# Tuning a minibinder against the UPF0235 protein BW33_00218

The target, BW33_00218 from Pseudomonadota: MSWFRWDGDDLILECHLQPAARSDDFAGLHGDRLKIRLTAPPVEGKANAYLMGFLAKAFGVSKSQVSLLSGELNRQKRVKICSPKKLPELPDLARPV

The starting minibinder: MSLKELVEAAKEILKNKKGYDELVGNMDKVVKLFEKNGLASEFEEILASAVEAMAEVEGEDEDEDDKKFVEFFIEAAEKKAAQ

This is the structural model for those sequences.
């Protein structure tokens, strides 16, 4: 339940990234973080850019609406999604009431 | 540097890994070394081969998967240099 929070209309995600994976998918929770598998290689620019694109597609926004807040070199990444247009089916994820 | 010399340098850079952040940082050093020597396309081919090899791995441990990625990268690099 702590893997996401809303900051106004923006969504803040706490992620755990697994690059060089067999497929691109959301893989449930890894502790208090959303586990994300990506086929991108573990090279800083490639993995981070690929993650931004993957999340943009999943949340229905442009890549410019997704930014990395922390975790440039870490598996543990904090990501901001500005005004997501859609919400994928993920644990407890819903718009604030 | 020749491709063969770059592969030996990459092996030394990737020899010790203490975590994911060091793997990513060391891969960044390797790509810059290949680019500096005009072999960026060879790096991308080697990288693609290593990622493809990982698709067949039944990964259960992220640290072991990182080690396998390095092994596959070096193996693909050595194969490329032998051509």
């Amino acid at each position: 339940m702590s893997w996401f929070r809303w900051d106004g209309d923006d969504l803040i995600l706490e992620c755990h990234l697994q690059p060089a994976a067999r497929s691109d998918d959301f893989a449930g929770l890894h502790g208090d973080r959303l586990k994300i598998r990506l086929t991108a290689p573990p090279v800083e620019g490639k993995a981070n850019a690929y993650l931004m694109g993957f999340l943009a597609k999943a949340f229905g926004v442009s890549k410019s609406q997704v930014s990395l807040l922390s975790g440039e070199l870490n598996r543990q990444k904090r990501v901001k999604i500005c005004s997501p247009k859609k919400l994928p089916e993920l644990p407890d994820l819903a718009r604030p009431v | 540097m020749s491709l063969k010399e770059l592969v030996e340098a990459a092996k030394e850079i990737l020899k010790n890994k203490k975590g994911y952040d060091e793997l990513v940082g060391n891969m960044d050093k390797v790509v810059k070394l290949f680019e500096k020597n005009g072999l960026a396309s060879e790096f991308e081919e080697i990288l693609a081969s290593a990622v493809e090899a990982m698709a067949e791995v039944e990964g259960e441990d992220e640290d072991e998967d990182d080690k396998k990625f390095v092994e596959f990268f070096i193996e693909a690099a050595e194969k490329k240099a032998a051509q």

The site combined a target loop running from T39 to E44, a stretch around L73, and a largely basic patch including H16, R22, K35, R37 and R75. The helical binder met it with helices 2, 3 and 4. All structures here were modeled, and all binding outcomes were predicted from those models rather than measured. Each round mutated the best design so far, called the template.

## Helix 2 and the target's V43–E44 loop

In round 1, the outcome of D21E/D28N/A55K was a large gain in predicted binding. Binder D28 had sat near target E44, acid against acid, whereas N28 hydrogen-bonded to that residue, including its backbone. Binder E21 kept the contact with target L73, and K55 the backbone hydrogen bond to target R22. Relieving the repulsion was the likeliest explanation, though it was not tested alone. This variant became the template.

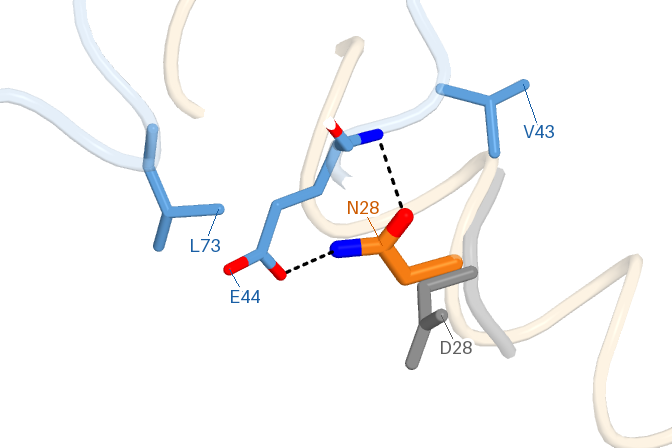
D28N near target V43, E44 and L73, with the old side chain gray, the new one orange and target residues blue. These views use one predicted model apiece and draw its polar contacts as dashes; some don't hold up in repeat predictions, and the text doesn't count them.

In round 2, L23F/F43I/K67E made the modeled binder less sticky toward the target. Binder F23 lay against target P42 as the leucine had, but neighboring V24 lost its hold on that proline, perhaps displaced by the ring. Neither I43 nor E67 on the binder engaged the target.

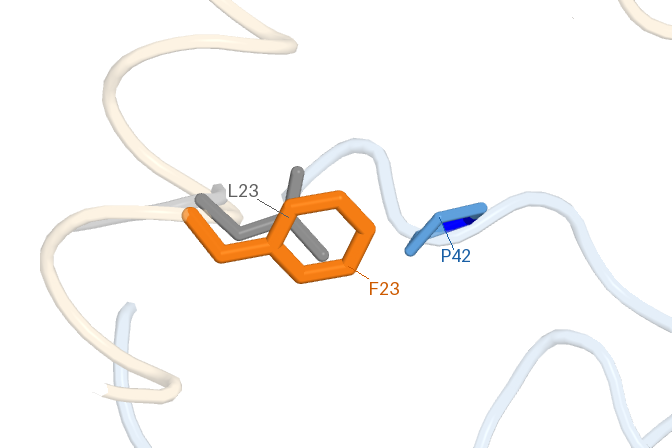
L23F beside target P42.

Round 3's N28A/L47R/E62K variant fell far below the template in predicted binding. No reliable complex emerged, so only the old contacts offered clues. Binder N28 had bonded to target E44, L47 had nestled against target P41, V43 and K46, and E62 had formed salt bridges with target K35 and R75. Putting positive charges beside those basic residues probably hurt.

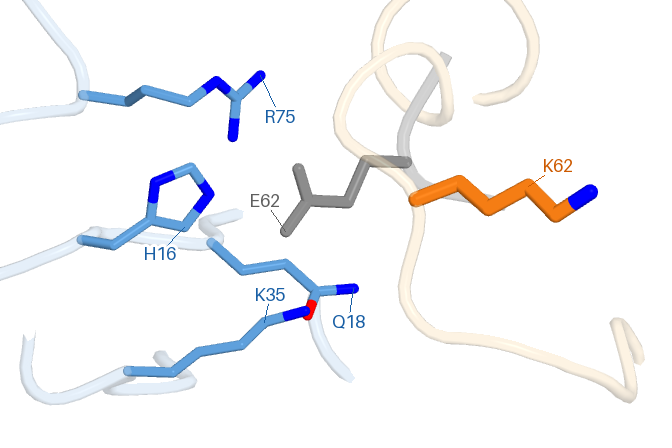
E62K with target H16, Q18, K35 and R75.

## Helices 3 and 4, from target P41 to the basic patch

Round 4, E21I/K55M/E62Q/D66I, brought a large loss of predicted binding. Binder Q62 still hydrogen-bonded to target H16 but could not form salt bridges, and I66 only grazed target R75, where aspartate had paired with it. Binder I21 stayed on target L73 and M55 reached target T39, apparently too little to offset two neutralized acids.

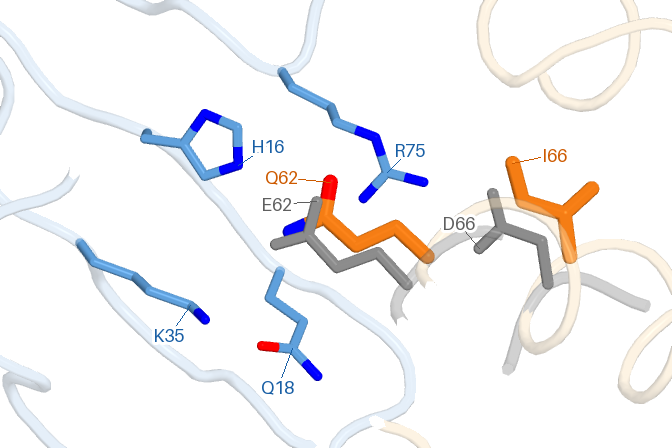
E62Q and D66I facing target H16, Q18, K35 and R75.

In round 5, Y20Q/E21L/L47F left the binder much less sticky in the model. Binder Y20 had spread across target P19, N74 and R75, whereas glutamine merely brushed R75. Binder L21 moved from target L73 to N74, and F47 traded target V43 and K46 for A40 and P42. Binder N28 also lost a hydrogen bond to target E44, suggesting that the interface had shifted.

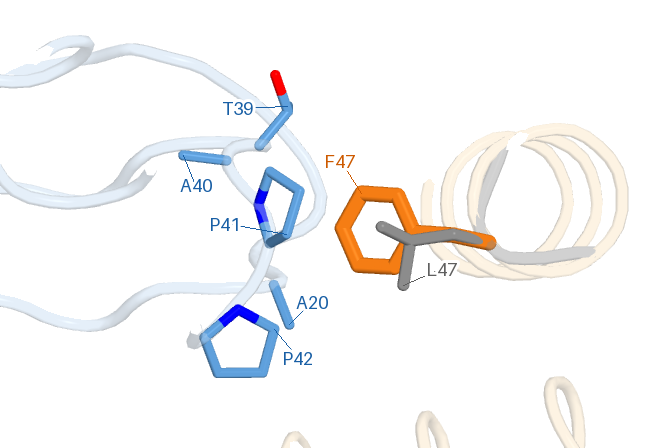
L47F near target A40, P41 and P42, with the old binder laid onto the new pose.

Round 6's L47F/K55W/E58D/D66Y variant badly underperformed the template in predicted binding. The model could not place it with confidence. Bulky aromatics had replaced the binder's leucine against target P41, V43 and K46, its lysine near target R22, and its aspartate paired with target R75. Crowding and the missing charge were both plausible causes.

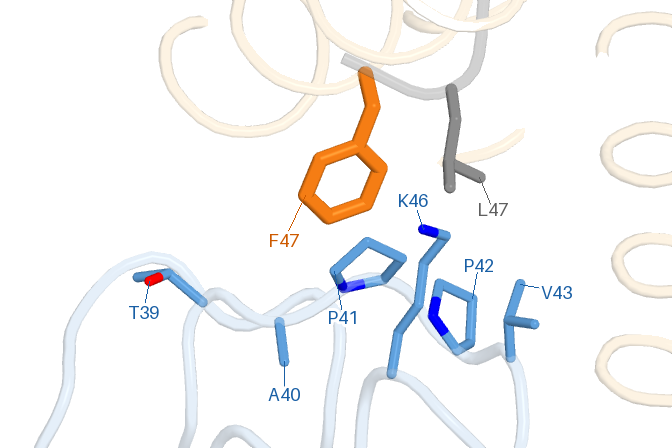
L47F with target P41, P42, V43 and K46.

## Around target E44, R75 and R22

The predicted outcome of round 7, M27V/N28K/V31Y/E44Y, was a steep loss of binding. Binder K28 swapped hydrogen bonds for a salt bridge with target E44, while the binder's own E44, now tyrosine, gave up its bridge to target K46. Binder V27 still touched target V43, but Y31 found no lasting partner. A new ion pair evidently did not guarantee a better design.

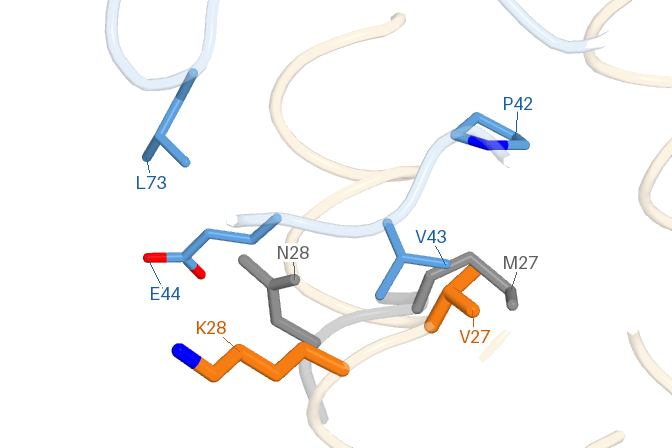
N28K and M27V near target V43 and E44.

In round 8, E21S/E58W/E62N rendered the binder far less sticky in the prediction. Binder S21 remained against target L73, and W58 leaned on target R22. Binder N62 hydrogen-bonded to target H16 and R75, but the salt bridges to K35 and R75 were gone. As with glutamine, a neutral amide seemed a poor substitute for the acid.

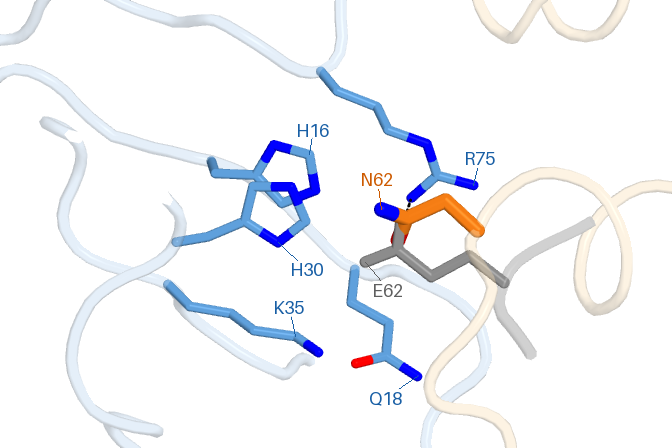
E62N among target H16, K35 and R75.

Round 9's F43Y/E62P/D66M variant trailed the template by a wide margin in computed binding. Binder P62 kept only a nonpolar contact with target R75, M66 touched target P42 instead of bridging to R75, and Y43 stayed peripheral. Binder E21, E60 and D63 picked up bridges to target R75 or K35, but seemingly could not replace the original pair of acids.

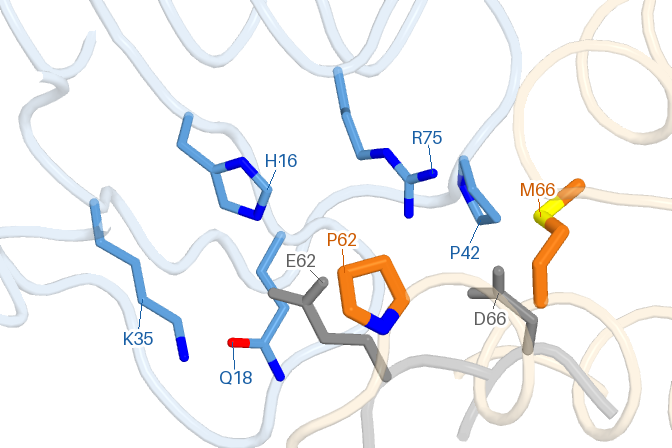
E62P and D66M with target K35, P42 and R75.

Round 10, N28Q/V57S/A82S, produced no real change in predicted binding, so the template stayed. Binder Q28 lost the hydrogen bonds to target E44, S57 added one to target R22, and S82 lay off the interface. These may have canceled out, or avoiding an acid at binder position 28 may have mattered more than the bonds themselves.

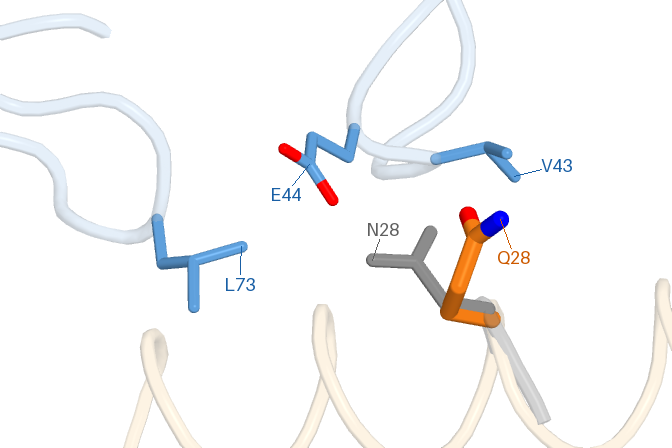
N28Q beside target V43 and E44.

In round 11, V57A/E58A/E62F made the binder much less sticky by prediction. It yielded no trustworthy complex. Binder V57 and E58 had made only backbone or glancing contact with target R22, so suspicion fell mainly on burying the position of E62's charged network under a phenyl ring.

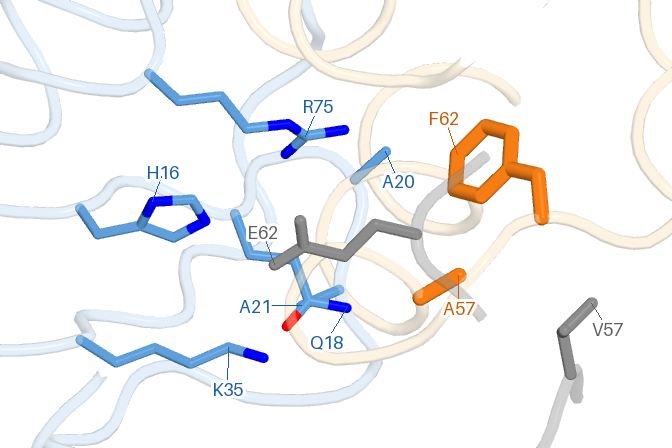
E62F and V57A near target H16, Q18, K35 and R75, with the variant laid onto the earlier design's pose.

## The surface from target Q18 to P41 and its charged border

Round 12's S49G/V51M/D65I variant outperformed the template in predicted binding and replaced it. Binder V51 had reached only target P41, while the longer methionine also covered A20 and A40. Binder I65 settled against target Q18, which aspartate had hardly met, and E60 gained a bridge to target R37. Binder G49 made no contact. Fuller nonpolar coverage was a reasonable explanation, though no single mutation could be credited.

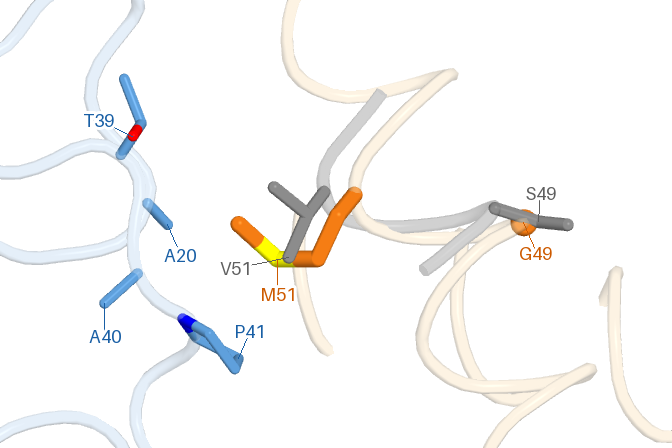
V51M and S49G with target A20, T39, A40 and P41.

The outcome of round 13, F43I/E60D/E62D/F72K, was essentially unchanged predicted binding, and the mutations were not kept. Although shorter, binder D62 preserved the hydrogen bond to target H16 and the bridges to K35 and R75. Binder D60 paired with target K35 as well as R37, while I43 and K72 stayed clear. Charge appeared to matter more than length at position 62.

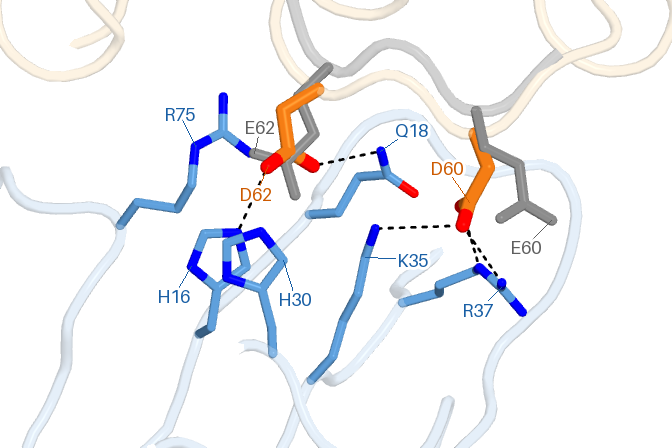
E62D and E60D facing target H16, K35, R37 and R75.

In round 14, N26K/S41K/K67E left the modeled binder less sticky. None of these positions held the target before or after, and the only loss was binder E62's contact with target Q18. The contacts did not explain the result, although K67E had also featured in round 2's decline.

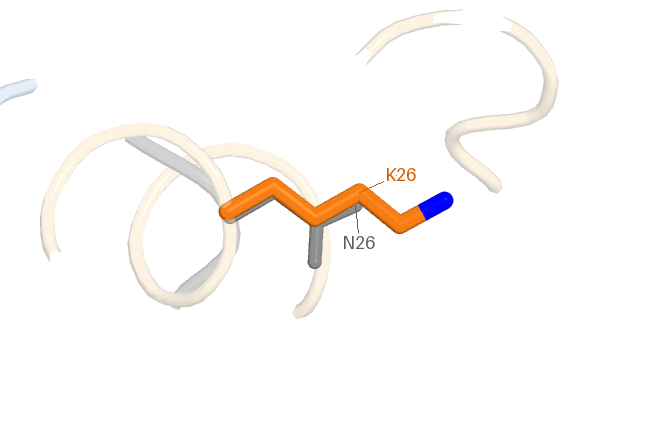
N26K, with no target residue close enough to draw.

Round 15's E21K/L47F/E58D/E62K variant fell well short of the template in predicted binding. Binder K62 still lay against target R75 but lost the salt bridges and the hydrogen bond to target H16. Binder F47 let go of target V43 and K46, and M51 slipped off target P41. Binder K21 stayed on target L73, and a new bridge from D58 to target R22 did not rescue the design.

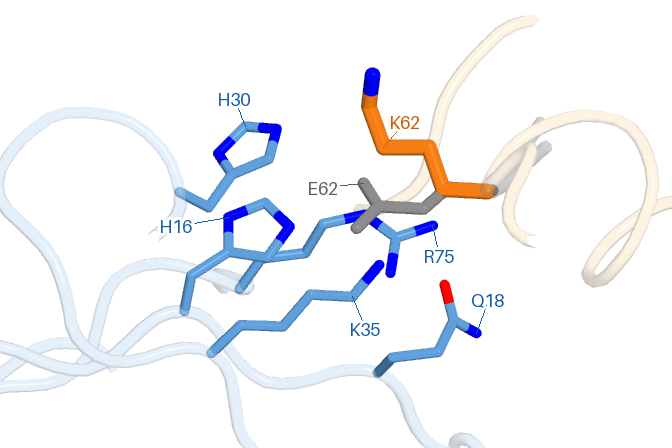
E62K near target H16, K35 and R75.

Round 16, Y20S/M51H/E62P, gave a large loss of computed binding. With no dependable complex, the cause could only be inferred. The binder had given up its aromatic cover over target P19, N74 and R75, its methionine against target A20, A40 and P41, and its acid between target K35 and R75.

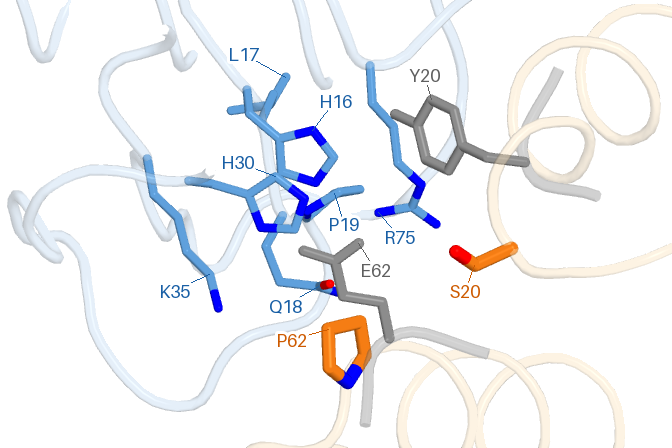
E62P and Y20S with target H16, P19, K35 and R75.

## The target's prolines and the interface rim

In round 17, L23F/M27I/L47F rendered the binder far less sticky in the model. Binder F23 and I27 kept their partners, target P42 and V43, but F47 retained only target P41. Binder V24 again lost target P42, as it had with L23F earlier. Every L47F variant had fared poorly, always alongside other mutations, hinting that a rigid ring fitted this loop less well than leucine.

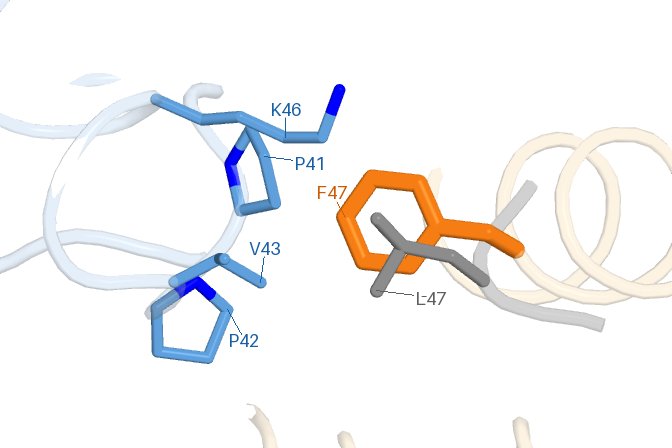
L47F against target P41, P42, V43 and K46.

Round 18's K17P/G25R/G59T/E60D variant surpassed the template in predicted binding and was carried forward. Binder R25 added a contact with target L73, D60 kept the bridge to target R37, and Y20 reached target P42 as L23 left it. Binder P17 and T59 made no steady contacts. Replacing glycines and adding a loop proline may have stiffened the binder, but the contributions were not separated.

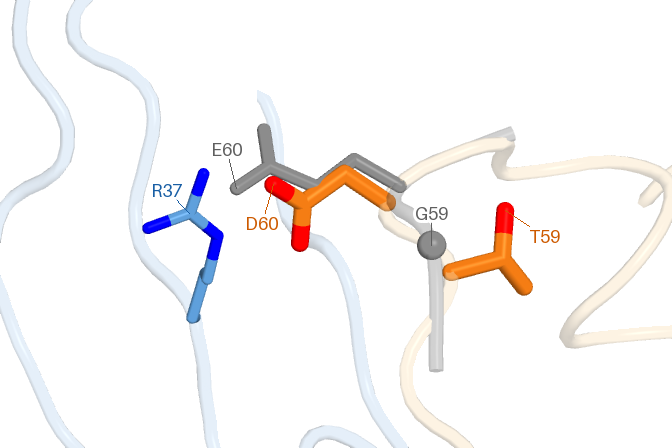
E60D and G59T near target R37.

## The whole interface

The best design combined the mutations of rounds 1, 12 and 18. Its interface was modeled confidently, and its predicted binding was far better than the start's.

Its sequence: MSLKELVEAAKEILKNPKGYEELVRNMNKVVKLFEKNGLASEFEEILAGAMEAMKEVETDDEDEIDKKFVEFFIEAAEKKAAQ

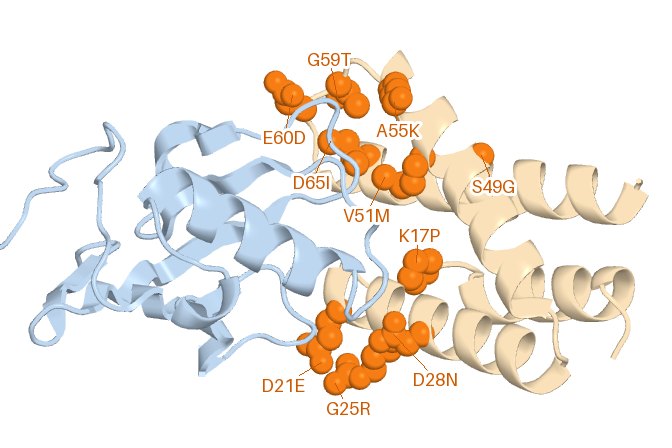
The final complex, target pale blue and binder pale orange, with side chains that differed from the start as orange spheres.

The predictions favored acids facing the target's basic residues. Binder position 62 stood out: glutamate or aspartate bridged target K35 and R75, and every variant lacking an acid there fared far worse. Binder D66, D60 and E44 completed the pairing with target R75, R37 and K46. Opposite target E44, the models preferred a neutral amide at binder position 28.

Elsewhere they favored well-fitted hydrophobic cover: binder Y20 over target P19, P42 and R75, M27 and L47 at target V43, M51 across target A20, A40 and P41, I65 at target Q18, and F69 at target P42. Since mutations always came in groups, the cautions remained inferences, but the predictions argued against removing the acids at binder positions 62 and 66, shrinking Y20, or putting phenylalanine at 23 or 47.